Biochemist: The target is small ribosomal subunit protein bS16 from Francisella philomiragia subsp. philomiragia.

Its sequence is: MVVIRMARGGAKKRPFYRIVVADKRSPRDGRFIEKLGFFNPLAKGGEERLKLDVAKAEAWLAKGAQPSDRVASLIKEAKKVA

The starting antibody Fv is: VH: QVQLQESGPGLVKPSETLSLTCTVSGFSVDHYLLHWVRQAPGKGLEWLGVISPGGITNYNTPFTSRLTISVDTSKNQFSLKLSSVTAADTAVYYCARFDYDEFSHWGQGTLVTVSS VL: EIVLTQSPDFQSVTPKEKVTITCRASQSVYMFFHWYQQKPDQSPKLLIKHATTLASGIPSRFSGSGSGTDFTLTINSLEAEDAATYYCQQDGSSRDTFGQGTKLEIK

This is the structural model for those sequences.
Amino acid sequence: MVVIRMARGGAKKRPFYRIVVADKRSPRDGRFIEKLGFFNPLAKGGEERLKLDVAKAEAWLAKGAQPSDRVASLIKEAKKVA
Amino acid sequence: QVQLQESGPGLVKPSETLSLTCTVSGFSVDHYLLHWVRQAPGKGLEWLGVISPGGITNYNTPFTSRLTISVDTSKNQFSLKLSSVTAADTAVYYCARFDYDEFSHWGQGTLVTVSS
Amino acid sequence: EIVLTQSPDFQSVTPKEKVTITCRASQSVYMFFHWYQQKPDQSPKLLIKHATTLASGIPSRFSGSGSGTDFTLTINSLEAEDAATYYCQQDGSSRDTFGQGTKLEIK
Repeated sequence: MVVIRMARGGAKKRPFYRIVVADKRSPRDGRFIEKLGFFNPLAKGGEERLKLDVAKAEAWLAKGAQPSDRVASLIKEAKKVA
Repeated sequence: QVQLQESGPGLVKPSETLSLTCTVSGFSVDHYLLHWVRQAPGKGLEWLGVISPGGITNYNTPFTSRLTISVDTSKNQFSLKLSSVTAADTAVYYCARFDYDEFSHWGQGTLVTVSS
Repeated sequence: EIVLTQSPDFQSVTPKEKVTITCRASQSVYMFFHWYQQKPDQSPKLLIKHATTLASGIPSRFSGSGSGTDFTLTINSLEAEDAATYYCQQDGSSRDTFGQGTKLEIK
């Protein structure tokens, strides 16, 4: 089963998330099929909060990939500014 | 606890600008997509537009020339201005936050009547 | 623009009956599809999010199904308090849209 989820990156005290396509059975911080972008919850000033390849995300959704609730919300946010 | 509350004049004259403010509590206006929706008396829901956490707006096509949505982070508010109003703009106006949590959050609504 | 078309526009139903309301999208919205209930003089209330997920505090007699373009709201044993207007909504594009509404009345 293919999912679209966040994978934690960045420093331990400064969380930064990659938005990735993965097999559901893969560890959350393990290998990914494809990277779609990132989400920086601590973004401030000129830092980019959200970057997401919406076209690739939609292609995976059309193939039946299941986004987490958080990723679904981020996809919606990205589409409103596209 | 998340709350949204619309405020503004209930009566606006034709050709003038309708101006409403949504005051929010329980969250920061710069962290969520924030929407305006209206409902003319006896009619259905009509989506007006959205403002994103980066301040980017997207408006329903009929309103692109007349509608401005903006945010005031210091007051934790966002607002709607609709210019050149006519009687067709008479409606209950709602501010709303649509997201993935277990609730969709709507204000109580405020009736704005456009009349001479 | 993605047009949502609900069916029926109006339905008069008997308590305890099963009710289905459909909504068709003019193009795929994937799972970015929601159902709302609105009673007179009240704000809309979320019933179902993402096509199938029951919102918090909503009775289990409500359920949603479908994906892509064809969606259904089901009320399994209608209660008198379910008399309301029901709207579908999509937020899977740059602009949101609502269906025209389905008014349910209790006989």

Structural biologist: Every structure and outcome here comes from a model that predicts and rates the interface, not from measurement.

Biochemist: I number each chain sequentially, marking heavy and light residues H: and L: and leaving target residues bare. How does a candidate with H:S52N and L:D96Q fare?

Structural biologist: H:S52 in CDR-H2 only grazes V81, while L:D96 in CDR-L3 forms a salt bridge with K80. The candidate ranks far lower than the start, which remains the working design. The model cannot place it reliably. Losing the charge that pairs with K80 is a plausible cause, though either replacement could contribute.

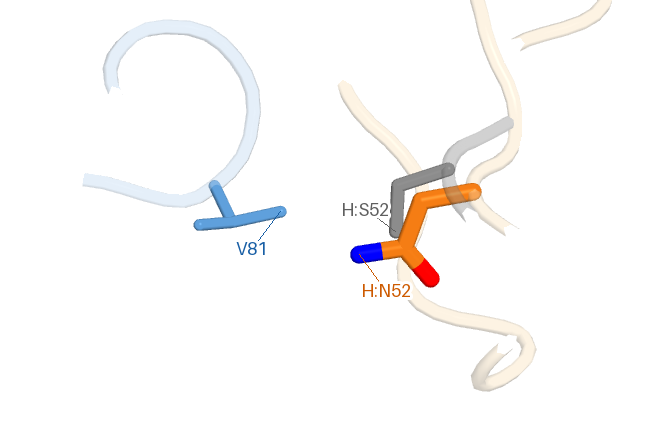
H:S52N near V81, overlaid on the earlier pose, with the old side chain gray, the new one orange and the target blue. Only one of the repeated predictions is pictured each time, with dashes for its possible hydrogen bonds; the text goes by what most predictions agree on, which may be fewer bonds.

Biochemist: What about H:L33F with H:I56L?

Structural biologist: H:L33 in CDR-H1 rests against E77 and K80, and H:I56 in CDR-H2 against V81. By the model, this pair is far less likely to bind, and no dependable arrangement emerges. A rigid ring may fit poorly where leucine lies along those long side chains, but the two effects cannot be separated.

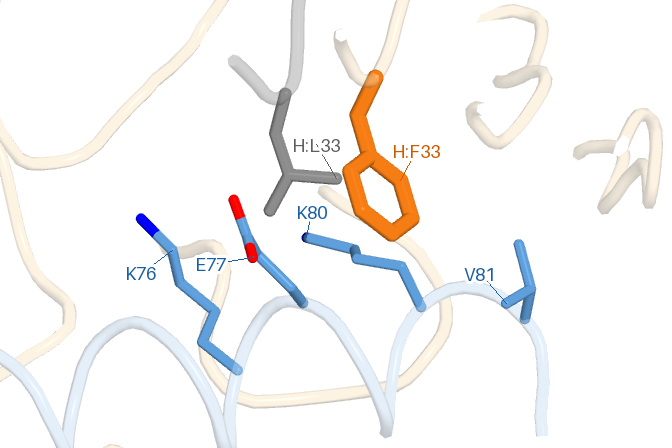
H:L33F with K76, E77, K80 and V81.

Biochemist: And L:G92V alone?

Structural biologist: This CDR-L3 glycine makes a backbone hydrogen bond to K79. With valine, the candidate ranks far lower and its placement is uncertain. Valine branches right beside the backbone, so it may disturb the loop's shape next to K79.

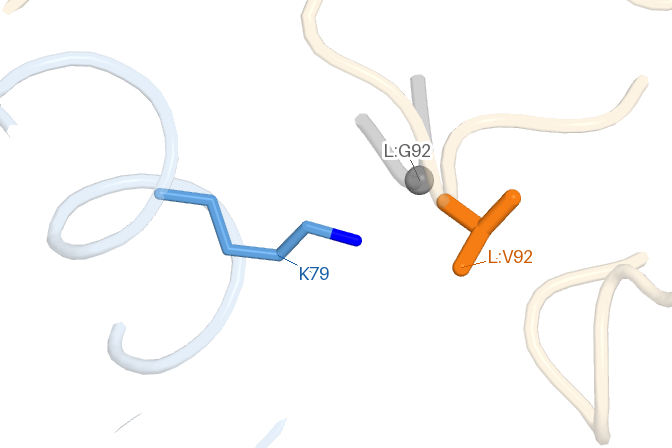
L:G92V beside K79.

Biochemist: What does the neighboring replacement L:D91Y do?

Structural biologist: L:D91 lies against K76 and forms a salt bridge with it. Tyrosine makes binding far less likely, by the model. There are no trustworthy new contacts to read, but a bulky neutral ring probably deprives the lysine of a charge partner and may crowd it too.

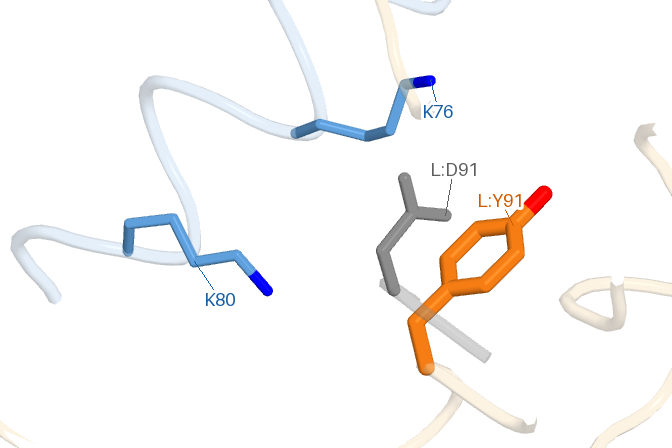
L:D91Y with K76 and K80, overlaid on the earlier pose.

Biochemist: How about L:M31D and L:F32R in CDR-L1?

Structural biologist: L:M31 touches P67, and L:F32 nestles among L61, A72, I75 and K76. This candidate ranks far lower, with no well-defined complex. Both replacements put charge against a largely nonpolar patch, where shedding water would presumably be costly.

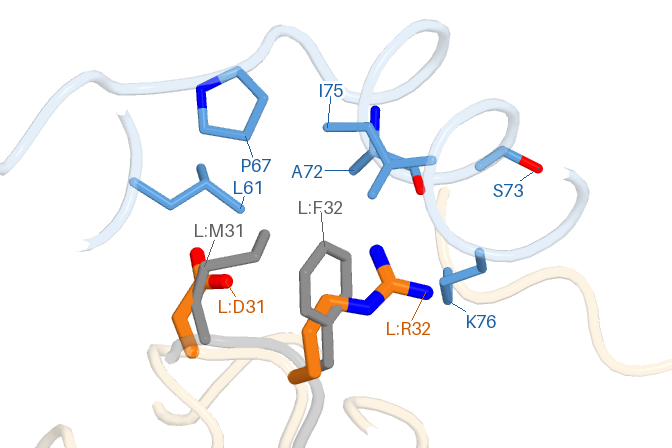
L:M31D and L:F32R near L61, P67, A72, I75 and K76, overlaid on the earlier pose.

Biochemist: What happens with H:I56N and L:G92W?

Structural biologist: H:I56 leans on V81, and L:G92 has its backbone bond to K79. The candidate ranks higher and becomes the working design. L:W92 keeps that bond and spreads against E58, L61 and K79, while H:N56 only brushes K80 and V81. Elsewhere, L:Y30 gains a hydrogen bond to E58, and L:H50 now touches and hydrogen-bonds to D69. Tryptophan may help by covering more helix surface without valine's branching beside the backbone, although the credit belongs to the pair.

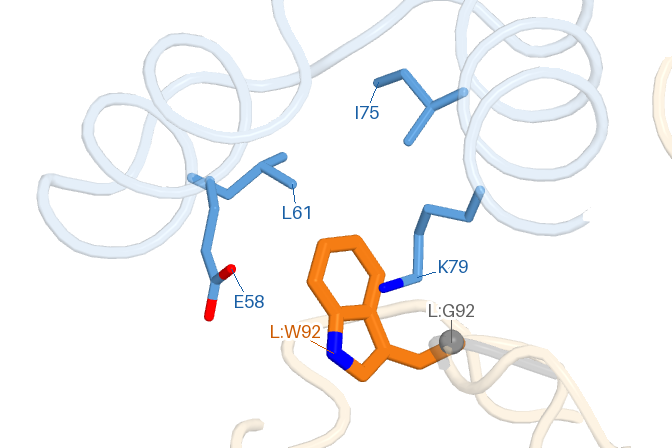
L:G92W with E58, L61, I75 and K79.

Biochemist: On that background, what about H:V50E and H:Y100N?

Structural biologist: H:V50 in CDR-H2 sits against K80, and H:Y100 in CDR-H3 now just skims D69, S73 and K76. The model finds this candidate far less likely to bind and cannot settle on its position. Glutamate near lysine sounds attractive, but K80 already pairs with L:D96 and may need nonpolar cover from this side. Losing the tyrosine ring could also matter.

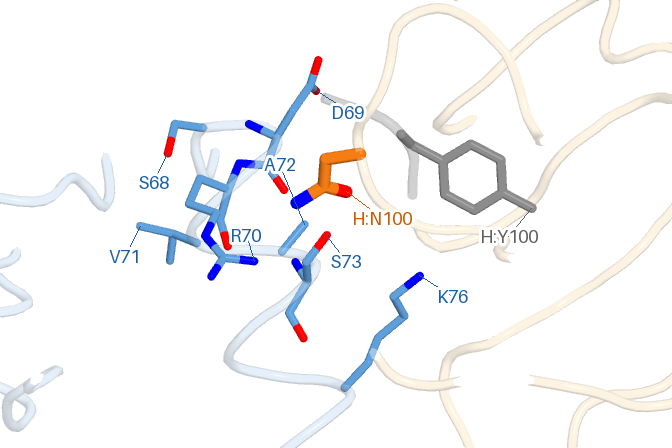
H:Y100N near D69, R70, S73 and K76, overlaid on the earlier pose.

Biochemist: And H:L33N by itself?

Structural biologist: In the working design, H:L33 contacts K76, E77 and K80. Asparagine ranks far lower and leaves the complex unresolved. It is close to leucine in size but polar, which suggests that this position relies on nonpolar contact with the carbon stems of those charged residues.

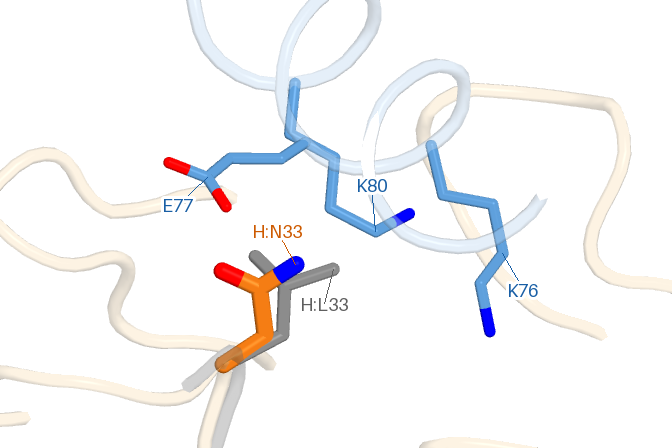
H:L33N with K76, E77 and K80, overlaid on the earlier pose.

Biochemist: What does L:S94K do?

Structural biologist: L:S94 in CDR-L3 makes a backbone hydrogen bond to K80. The lysine version is more likely to bind, by the model, and is carried forward as the working design. It retains that bond and adds one to the backbone of A82, while L:F32 loses contact with K76. Lysine's longer reach to the end of the target chain probably accounts for the gain.

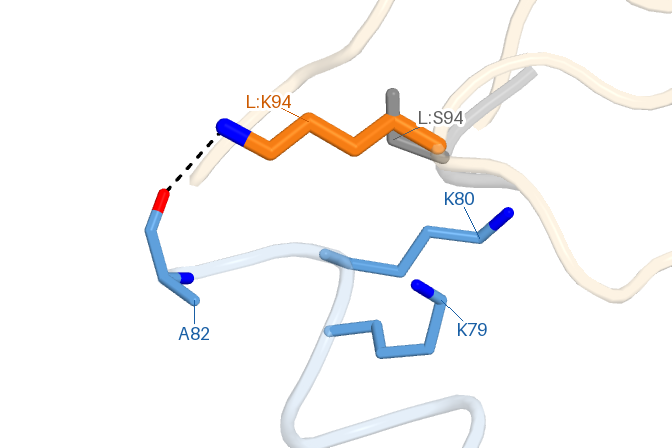
L:S94K with K79, K80 and A82.

Biochemist: How does L:W92V compare?

Structural biologist: L:W92 covers E58, L61 and K79. This replacement ranks far lower, and the model offers no reliable placement. Valine cannot span the same surface. Since it also fares badly against glycine, its branched shape is probably a problem beyond the loss of the ring.

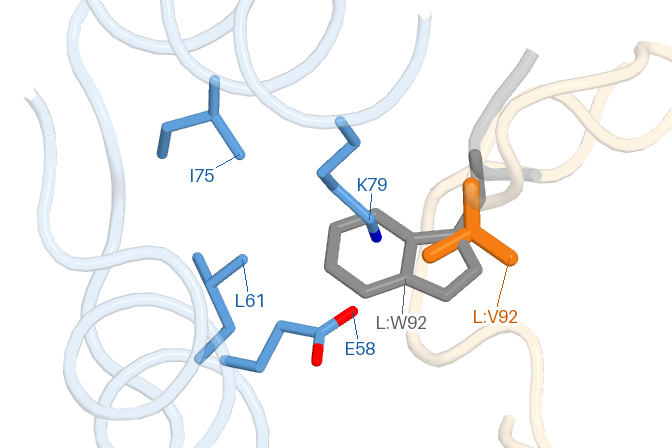
L:W92V with E58, L61, I75 and K79.

Biochemist: What about H:L33E together with H:S52A?

Structural biologist: H:L33 lies along K76, E77 and K80, while H:S52 lightly touches K80 and V81. Binding becomes far less likely, by the model. H:E33 does form a salt bridge with K80, but H:A52 has no consistent contact. Meanwhile H:V50 loses K80, H:N56 loses V81, and L:S93 gives up its backbone bond to K80. The new charge pair apparently cannot repay the disruption around it.

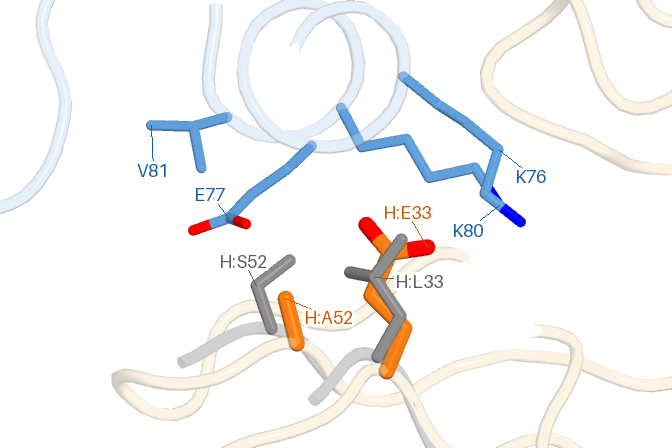
H:L33E and H:S52A with K76, E77, K80 and V81.

Biochemist: And H:F98E with H:D101E, both in CDR-H3?

Structural biologist: H:F98 makes a backbone hydrogen bond to K76, and H:D101 rests against D69 and R70. The candidate ranks lower. H:E98 forms a salt bridge with K76, as H:E101 does with R70. H:Y100 gains contact with R70 and S73, and L:F32 regains K76, but H:L33 loses K80. These mostly added contacts do not readily explain the drop; burying the acids may cost more than the bridges return.

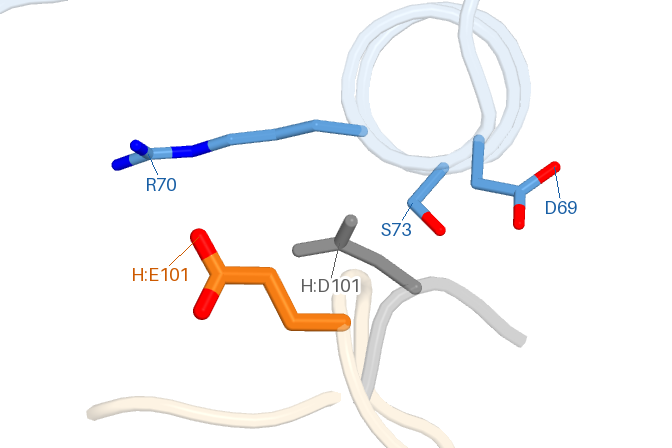
H:D101E with D69, R70 and S73.

Biochemist: What comes of H:V50L and H:D101I?

Structural biologist: H:V50 meets K80, and H:D101 meets D69 and R70. Together the replacements rank higher, so both enter the working design. H:L50 still lies against K80 and H:I101 against R70, while L:K94 loses its backbone bond to K80. Leucine may fill the space better, and isoleucine removes a negative charge near D69, but neither effect is isolated.

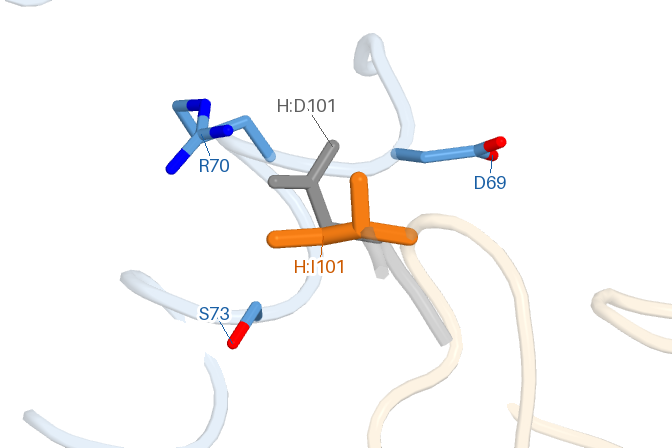
H:D101I with D69, R70 and S73.

Biochemist: How does H:L33H fare there?

Structural biologist: H:L33 still touches K76, E77 and K80. By the model, the histidine candidate is less likely to bind. It keeps E77 and K80 but not K76. H:P53 loses E77 and L:S93 loses its backbone bond to K80, although L:W92 recovers one to K79. A flat, polar ring seems to fit this spot less well than leucine.

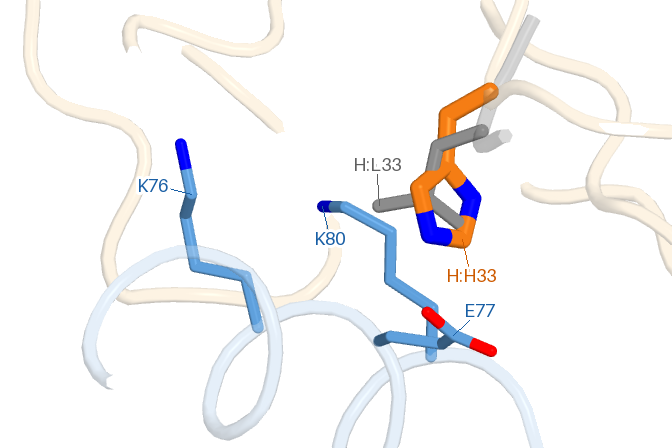
H:L33H with K76, E77 and K80.

Biochemist: What about H:L50V with H:Y100R?

Structural biologist: H:L50 presses against K80, and H:Y100 has only glancing contact with D69 and K76. This combination ranks lower. H:V50 still reaches K80, H:R100 makes a backbone hydrogen bond to S73, and L:K94 regains its backbone bond to K80. The contacts leave the decline unexplained, and either replacement could be responsible.

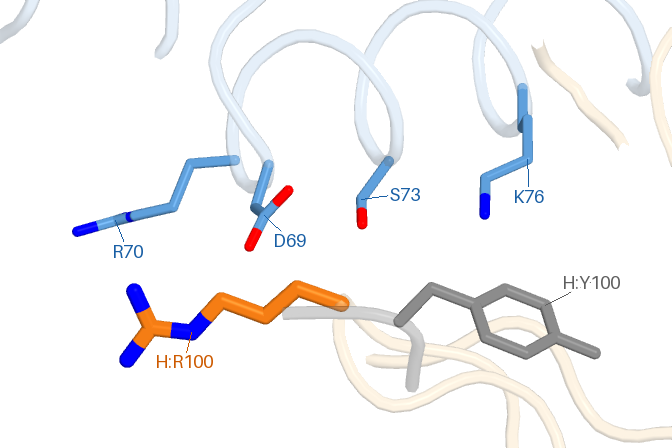
H:Y100R with D69, R70, S73 and K76.

Biochemist: And H:S52R with L:K94L?

Structural biologist: H:S52 sits at the edge of K80 and V81, and L:K94 hydrogen-bonds to the backbone of A82. The model rates this candidate far less likely to bind and gives it no convincing position. Leucine's side chain cannot donate that bond, and arginine may crowd or repel K80.

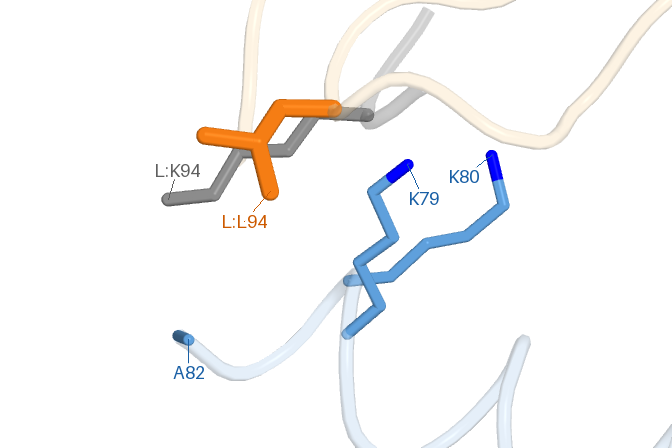
L:K94L with K79, K80 and A82.

Biochemist: What do H:I101D and L:W92P do?

Structural biologist: H:I101 contacts R70, and L:W92 lies across E58, L61 and K79. The pair ranks far lower, with its geometry left uncertain. Earlier working designs tolerate H:D101, so proline is the likelier culprit: it removes the broad aromatic surface and constrains the backbone of CDR-L3.

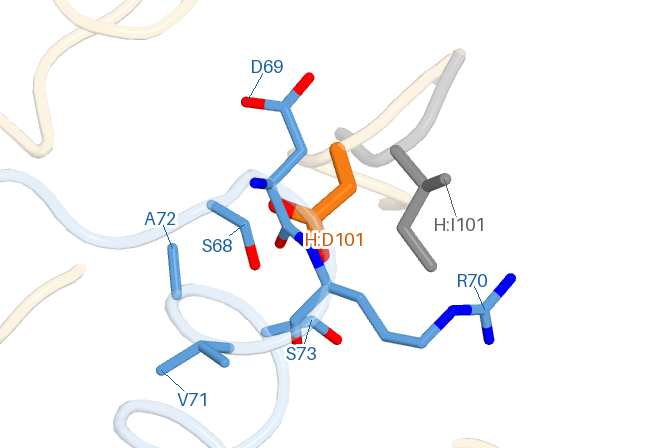
H:I101D near D69, R70 and S73, overlaid on the earlier pose.

Biochemist: How about L:F32Q with L:D96W?

Structural biologist: L:F32 sits among L61, A72, I75 and K76, and L:D96 forms its salt bridge with K80. This candidate is far less likely to bind, by the model, and its contacts cannot be read with confidence. It gives up both a nonpolar anchor and a charge pair, and either loss might be enough.

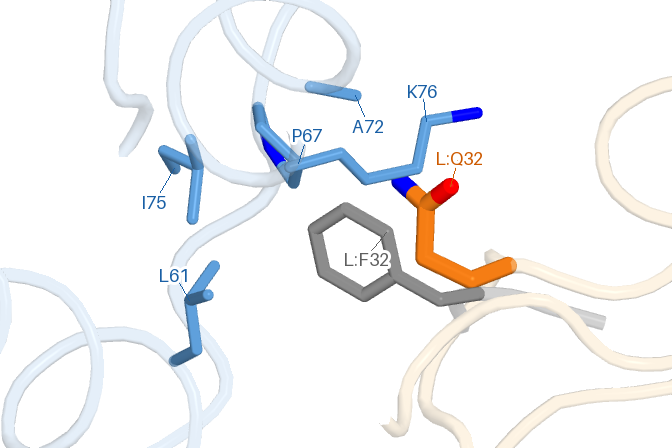
L:F32Q with L61, P67, A72, I75 and K76.

Biochemist: Which design stands highest overall?

Structural biologist: The working design carrying H:V50L, H:I56N, H:D101I, L:G92W and L:S94K. It ranks far higher than the start, and its interface is predicted with confidence.

Its sequence is: VH: QVQLQESGPGLVKPSETLSLTCTVSGFSVDHYLLHWVRQAPGKGLEWLGLISPGGNTNYNTPFTSRLTISVDTSKNQFSLKLSSVTAADTAVYYCARFDYIEFSHWGQGTLVTVSS VL: EIVLTQSPDFQSVTPKEKVTITCRASQSVYMFFHWYQQKPDQSPKLLIKHATTLASGIPSRFSGSGSGTDFTLTINSLEAEDAATYYCQQDWSKRDTFGQGTKLEIK

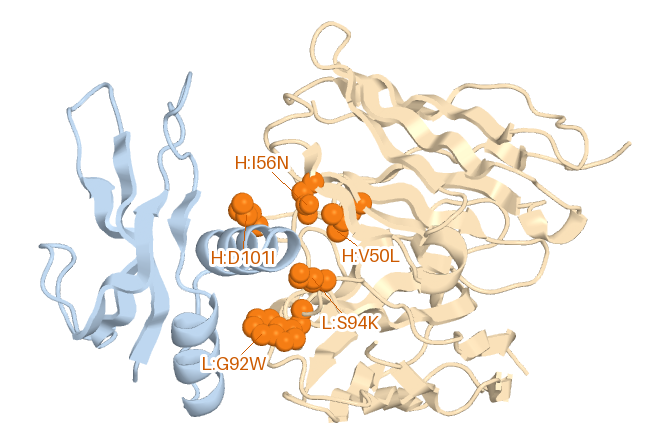
The whole final complex, with the target pale blue, the binder pale orange and side chains that differ from the start as orange spheres.

Biochemist: So what does this target want from a binder?

Structural biologist: The predictions favor aromatic cover for the helical surface around L61, supplied by L:Y30, L:F32 and L:W92, with L:M31 against P67 nearby. They also favor giving K76 and K80 two kinds of partner: acids at L:D91 and L:D96 for the charged tips, and aliphatic side chains at H:L33 and H:L50 along the stems. Around that core, the preferred design has a long hydrogen-bond donor at L:K94 reaching A82, a small polar H:N56 bonding to the backbone of K80, and a nonpolar H:I101 against R70, while L:K49 and L:H50 engage D69.

The single replacements give the clearest guidance, favoring leucine at H:33, aspartate at L:91 and lysine at L:94, and disfavoring valine at L:92. The paired ones argue more tentatively against proline at L:92, polar or charged residues at L:32, and removing the acid at L:96. Adding acids simply because the target offers lysines and arginines is not favored either: the candidates with glutamate at H:33, H:50, or H:98 and H:101 all rank lower, even where new salt bridges appear.